The starting design is a 91-residue minibinder set against a methionine aminopeptidase from Actinomycetes.

Target sequence: MITDGDIVNIDVTAYIGGVHGDTNATFPAGDVADEHRLLVDRTREATMRAINTVKPGRALSVIGRVIESYANRFGYNVVRDFTGHGIGTTFHNGLVVLHYDQPAVETIMQPGMTFTIEPMINLGALDYEIWDDGWTVVTKDRKWTAQFEHTLLVTDTGVEILTCL

Starting binder: EPDTLTITVQAQKAEGEDPAETIRASLEVDLSIPDAVERLRVPDNAEVVEEVLAVINENVRDGASKGIEIRVTPDPDDPNNFVVEVGAKKQ

The binder's first strand pairs with the target strand running from Ile7 to Tyr15, extending the sheet through backbone hydrogen bonds. Beside it, the binder's helix covers the target's Ile10 and Phe27. All structures and binding effects described here come from prediction, with no laboratory measurement. Each candidate is compared with the parent sequence, the best design up to that point.

## Candidate 1

Binder Lys13 changes to Asn, Glu17 to Tyr and Ile56 to Phe. Lys13 forms a salt bridge with the target's Asp6 and hydrogen bonds to its Met1, Thr3 and Trp144. Ile56 touches target Ile10, while Glu17 has no steady partner.

Predicted affinity is lower, and no reliable pose emerges. Losing the lysine's charge and reach is one plausible cause.

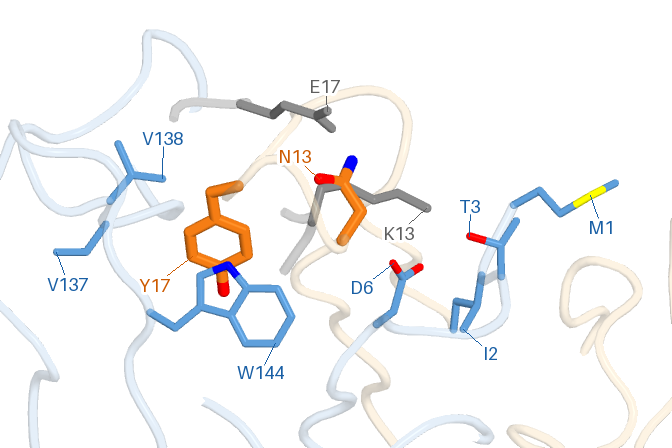
Lys13 to Asn and Glu17 to Tyr near target Met1, Asp6 and Trp144, with old side chains gray, new ones orange and target residues blue. Here and below, any dashes link polar atoms that lie close in one sampled model; the description keeps to bonds found in a majority of the models.

## Candidate 2

Binder Ala14, grazing the target's Trp144, becomes Tyr, and Pro19, resting on target Arg142, becomes Asp.

The pair is predicted to weaken binding and leaves the placement uncertain. Tyrosine may crowd the loop, or the loop may need proline's rigidity.

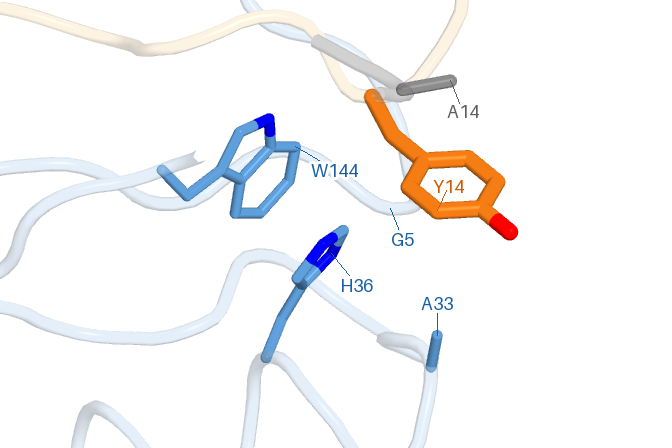
Ala14 to Tyr, with target Gly5 and Trp144.

## Candidate 3

Binder Asp3 changes to Asn, Ala20 to Val and Pro43 to Ala. Only Asp3 has steady contacts, with the target's Ile16 and Gly17 backbone.

This candidate outperforms in silico and becomes the parent sequence. The pose shifts, Asn3 keeps the old contacts, and Val20 reaches target Trp131 and Val138. That added hydrophobic packing may help, though its contribution is not isolated.

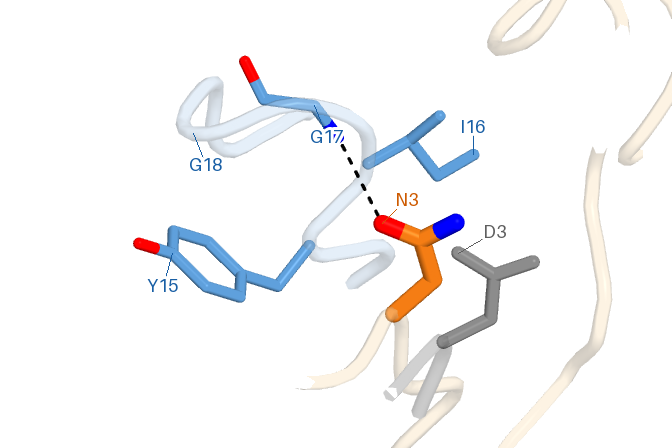
Asp3 to Asn, with target Ile16 and Gly17.

## Candidate 4

Binder Arg41, salt-bridged to the target's Glu160, becomes Tyr, and Glu47, which has no lasting contact, becomes Lys.

Predicted affinity is about the same, so the parent sequence stays. Tyr41 lies against target Ile16, perhaps trading a charge pair for packing of similar value.

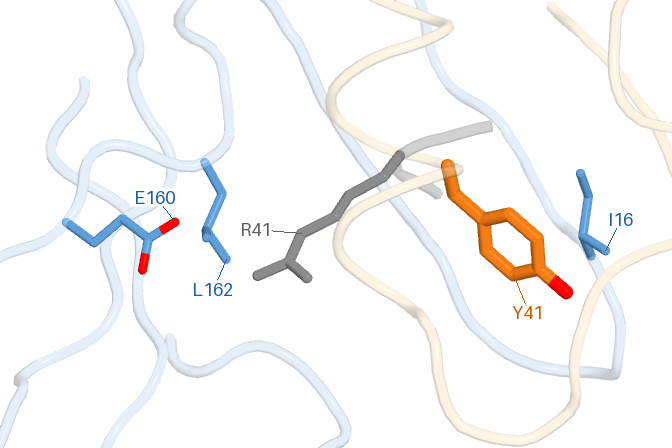
Arg41 to Tyr, with target Ile16 and Glu160.

## Candidate 5

Binder Lys13, partner of the target's Met1, Thr3 and Asp6, changes to Arg. Val52, against target Ile10, changes to Thr.

The candidate underperforms in silico. Arg13 keeps the salt bridge but loses the Thr3 hydrogen bond, and Thr52 brings a hydroxyl to a hydrophobic contact. Either could be costly.

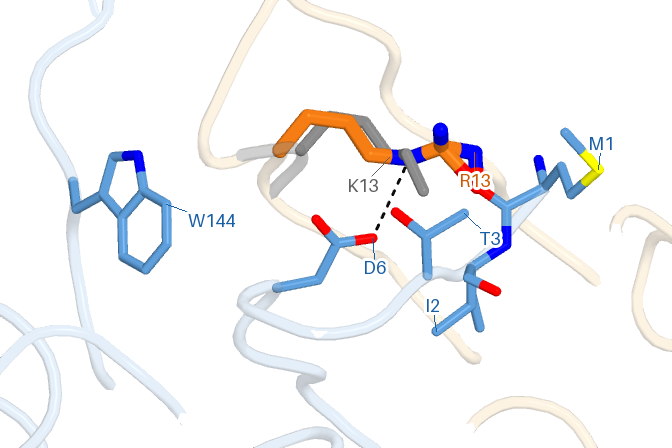
Lys13 to Arg, with target Met1, Thr3 and Asp6.

## Candidate 6

Binder Leu5 becomes Glu and Ile68 becomes Val. The originals touch the target's Ala14 and Ile2, respectively.

These changes are predicted to weaken binding. In a shifted pose, Glu5 meets target Val12 and Val68 loses contact. A charge probably suits this nonpolar surface poorly.

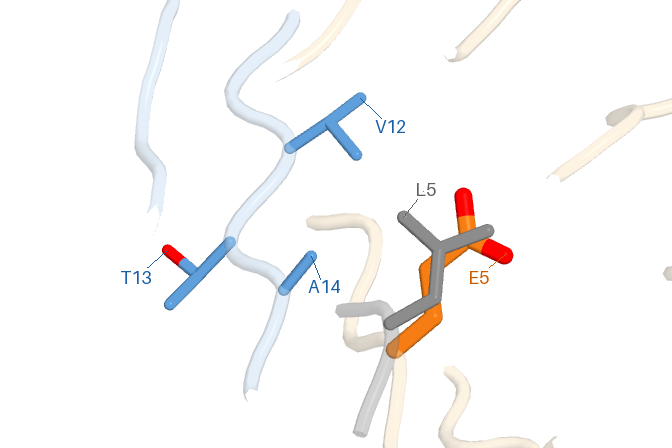
Leu5 to Glu, with target Val12 and Ala14.

## Candidate 7

Binder Lys13 changes to Phe at its site by the target's Asp6, and Ile68, on target Ile2, changes to Thr.

Predicted affinity is lower, with no dependable pose. Phenylalanine cannot supply lysine's polar bonds, and threonine offers less hydrophobic surface, so both are suspects.

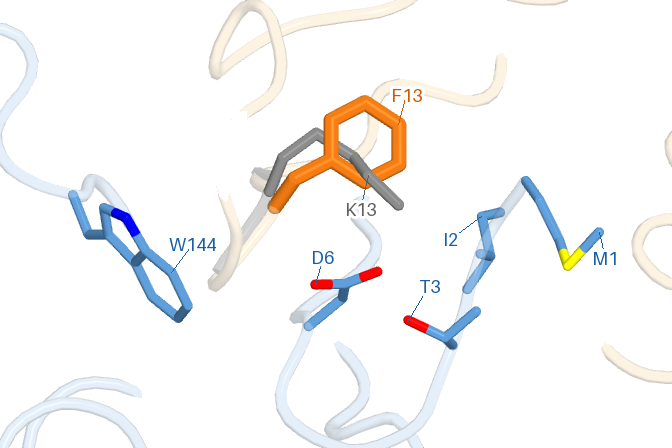
Lys13 to Phe, with target Met1, Thr3 and Asp6.

## Candidate 8

Binder Val20 becomes Tyr, Leu40 becomes Ile and Asn81 becomes Glu. Val20 touches the target's Trp131 and Val138, Leu40 its Val19 and Gly21, and Asn81 nothing steadily.

The candidate performs on a par in silico and is set aside. The pose shifts and Ile40 loses contact, but Tyr20 keeps both partners, suggesting room for a ring there.

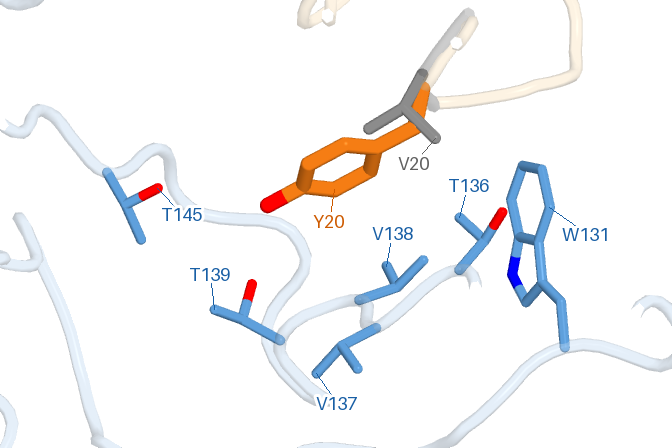
Val20 to Tyr, with target Trp131 and Val138.

## Candidate 9

Binder Gln12 changes to Trp and Thr22 to Ile. Gln12 pairs with the target's Ile7, lies against Trp144 and hydrogen-bonds to the Thr145 backbone. Thr22 hydrogen-bonds to target Thr136.

The result underperforms in silico, without a trustworthy pose. Both replacements probably give up a hydrogen bond.

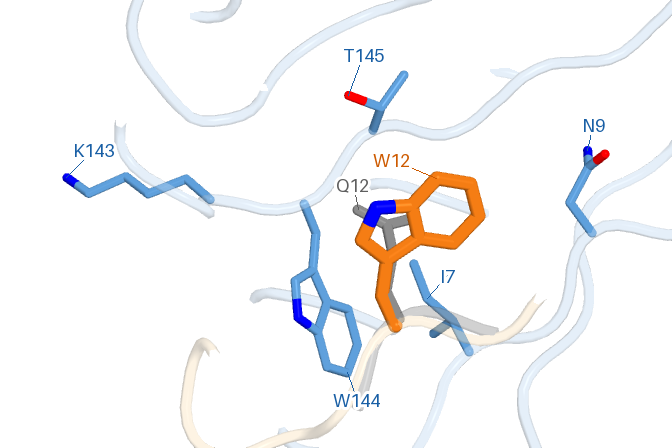
Gln12 to Trp, with target Ile7, Trp144 and Thr145.

## Candidate 10

Binder Gln12 becomes Gly, Lys13 becomes Arg and Arg24 becomes Met. Their target partners include Ile7, Asp6 and Trp135, respectively.

Predicted affinity is far lower, and the placement is unresolved. Glycine removes the side chain and may loosen the strand, although the other changes could share the blame.

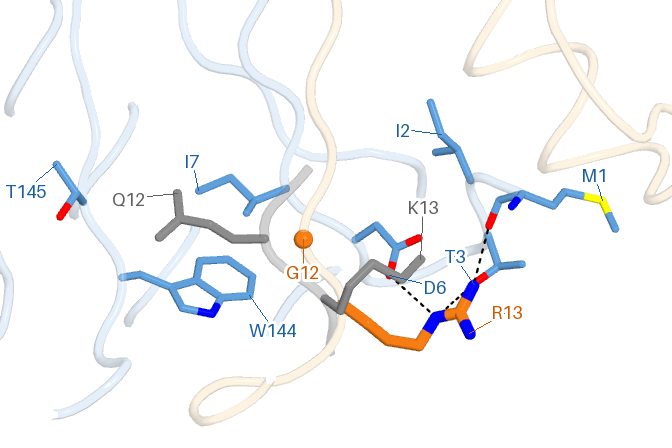
Gln12 to Gly and Lys13 to Arg, with target Asp6, Ile7 and Trp144.

## Candidate 11

Binder Ala14 changes to Lys and Glu21 to Gln. Ala14 sits against the target's Gly5 and Trp144, with a backbone bond to Asp6, while Glu21 hydrogen-bonds to the target's Met1 backbone.

Together they are predicted to weaken binding, and no convincing pose forms. As with tyrosine, position 14 may lack room.

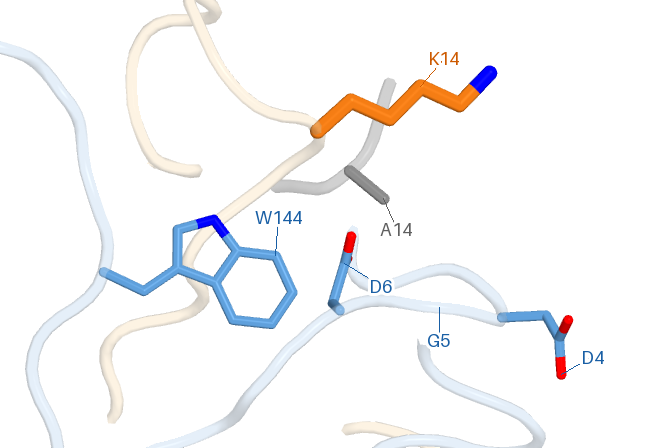
Ala14 to Lys, with target Gly5, Asp6 and Trp144.

## Candidate 12

Binder Thr4, paired with the target's Tyr15, becomes Glu, and Asn45, touching target Val12, becomes Pro.

Predicted affinity is essentially unchanged, and the parent sequence remains. Pro45 only brushes target Thr23. Glu4 keeps the pairing, presumably because it uses only backbone atoms.

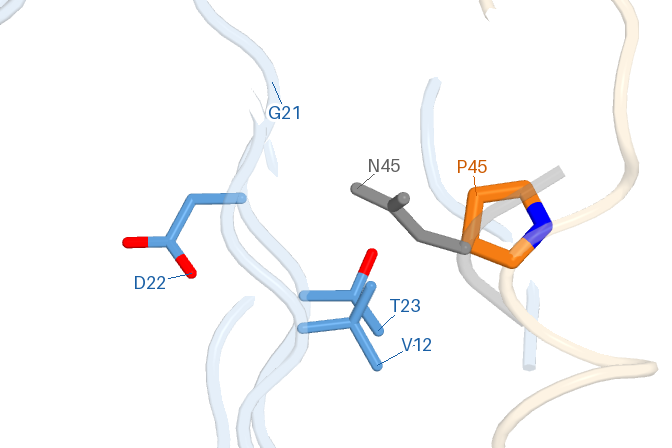
Asn45 to Pro, with target Val12 and Thr23.

## Candidate 13

Binder Ala11 changes to Leu, Ala14 to Asp and Val20 to Ile. They contact the target's Ile2, its Gly5 region and its Trp131–Val138 patch, respectively.

This combination underperforms in silico and finds no reliable pose. Position 20 accommodated tyrosine, so enlarging the alanines seems likelier to be responsible, especially with Asp14 near the target's acidic Asp6.

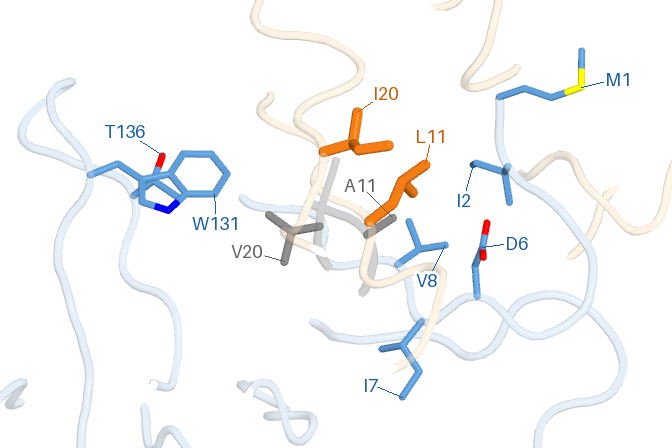
Ala11 to Leu and Val20 to Ile, with target Ile2 and Trp131.

## Candidate 14

Binder Ala36, skimming the target's Ile16, becomes Arg, and Leu53, on target Phe27, becomes Ala.

Predicted affinity is higher, making this the parent sequence. Ala53 still touches Phe27, Arg36 has no steady partner, and binder Val42 gains target Leu162 and Thr163. The contacts offer no clear explanation.

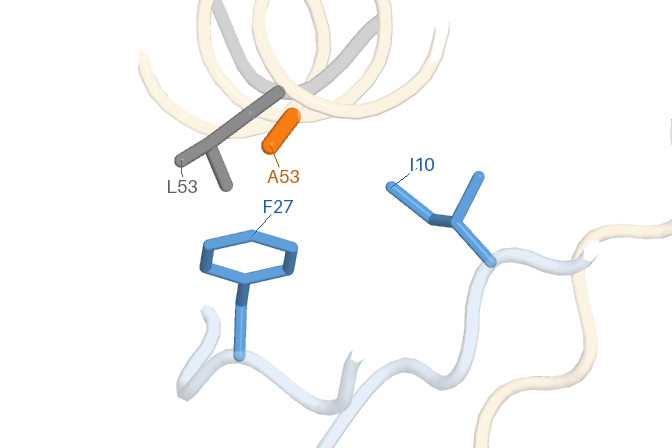
Leu53 to Ala, with target Ile10 and Phe27.

## Candidate 15

Binder Ile33, with no steady contact, changes to Gly, and Val48, against the target's Val12, changes to Thr.

The pair is predicted to strengthen binding and is carried forward. In a shifted pose, Thr48 meets target Ile2, binder Val42 pairs with that residue's backbone, and binder Arg41 touches target Met1. A better hold on the target's N-terminus may explain the gain.

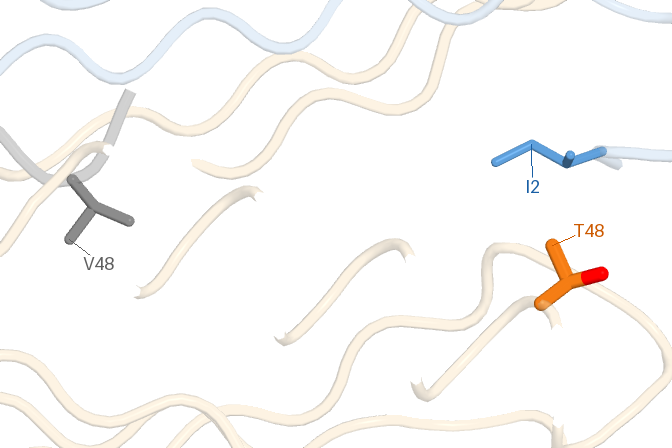
Val48 to Thr beside target Ile2, with the old binder laid onto the new pose.

## Candidate 16

Binder Asp18 becomes Glu and Asn45 becomes Ala. Neither holds a steady target contact in the parent sequence.

The candidate underperforms by a wide margin in silico. Glu18 grazes target Trp131, the pose shifts, and binder Arg41 and Val42 lose the target's N-terminus. The original residues may support the binder's loop shapes.

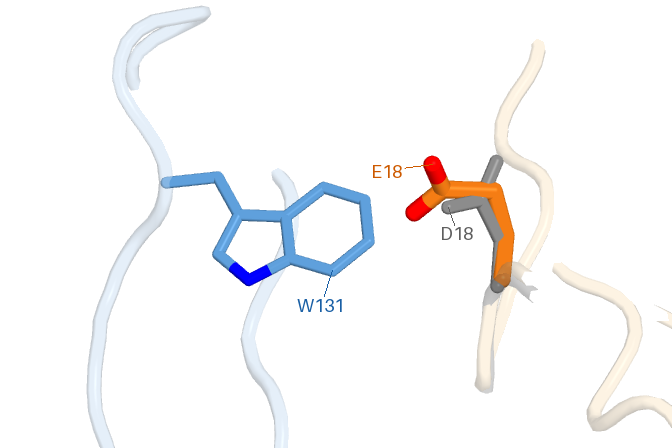
Asp18 to Glu, with target Trp131.

## Candidate 17

Binder Val9, lightly touching the target's Ile2 and Val8 through Ile10, changes to Ser. Ile68, now on target Ile16, changes to Asn.

Predicted affinity is lower. Ser9 touches target Ile10, but Asn68 loses contact. Both changes replace hydrophobic strand residues with polar ones, which may cost packing or fold stability.

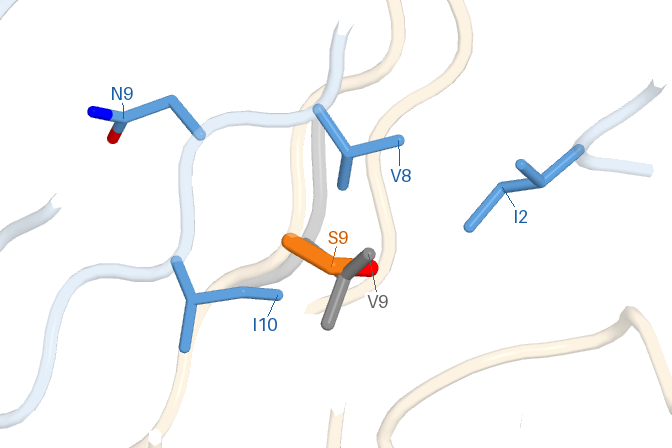
Val9 to Ser, with target Ile2, Val8 and Ile10.

## Candidate 18

Binder Ala64, currently without a steady partner, becomes Phe. Lys66, brushing the target's Ile16, His20 and Gly21, becomes Pro.

This candidate outperforms in silico and is kept. Phe64 spreads across target Val12 to Ala14 and Gly21 to Thr23, while Pro66 makes no steady contact. The ring's broad packing is the likely benefit, though proline may help by stiffening the loop.

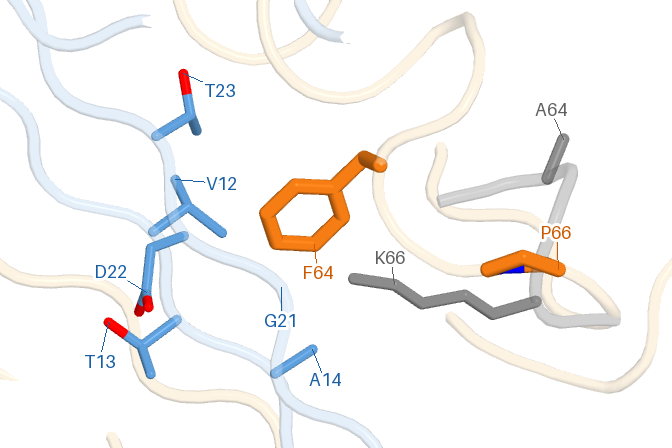
Ala64 to Phe and Lys66 to Pro near target Val12 to Ala14 and Gly21 to Thr23, with the old binder laid onto the new pose.

## What the predictions favor

Candidate 18 is the best overall, combining its changes with those of candidates 3, 14 and 15. Its predicted affinity is far higher than the starting design's, and its interface is modelled with confidence.

Final binder: EPNTLTITVQAQKAEGEDPVETIRASLEVDLSGPDRVERLRVADNAETVEEVAAVINENVRDGFSPGIEIRVTPDPDDPNNFVVEVGAKKQ

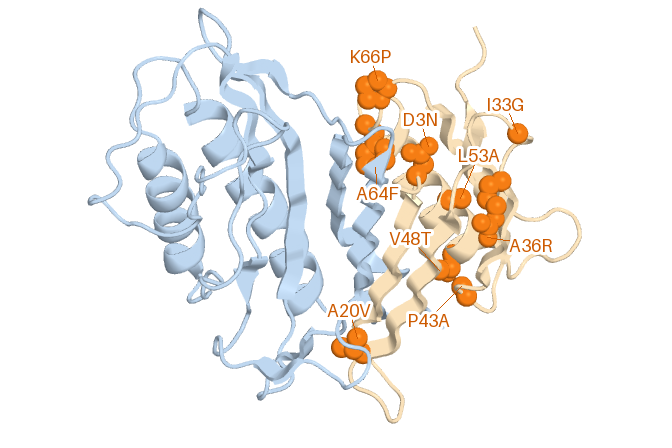
The final complex, with the target pale blue, the binder pale orange and changed side chains as orange spheres.

The predictions favor a binder strand paired along target Ile7 to Tyr15, ending in binder Gln12, Lys13 and Ala14. Glutamine supplies packing and a hydrogen bond, lysine meets target Asp6, and alanine fits beside target Gly5. Every candidate altering this trio fares worse, though always alongside other changes.

Around that strand, the predictions favor nonpolar side chains: binder Leu5 on target Ala14, Val20 near target Val138, and Val52, Val55 and Ile56 over target Ile10. An aromatic ring at binder position 64 covers the surface around target Val12 and Thr23, and binder Ile68 rests on target Ile16.

The predictions argue against enlarging binder Ala14, shrinking Ile68 or putting polar groups into these hydrophobic contacts. They also caution against changing loop residues such as binder Asp18 merely because they make no direct contact.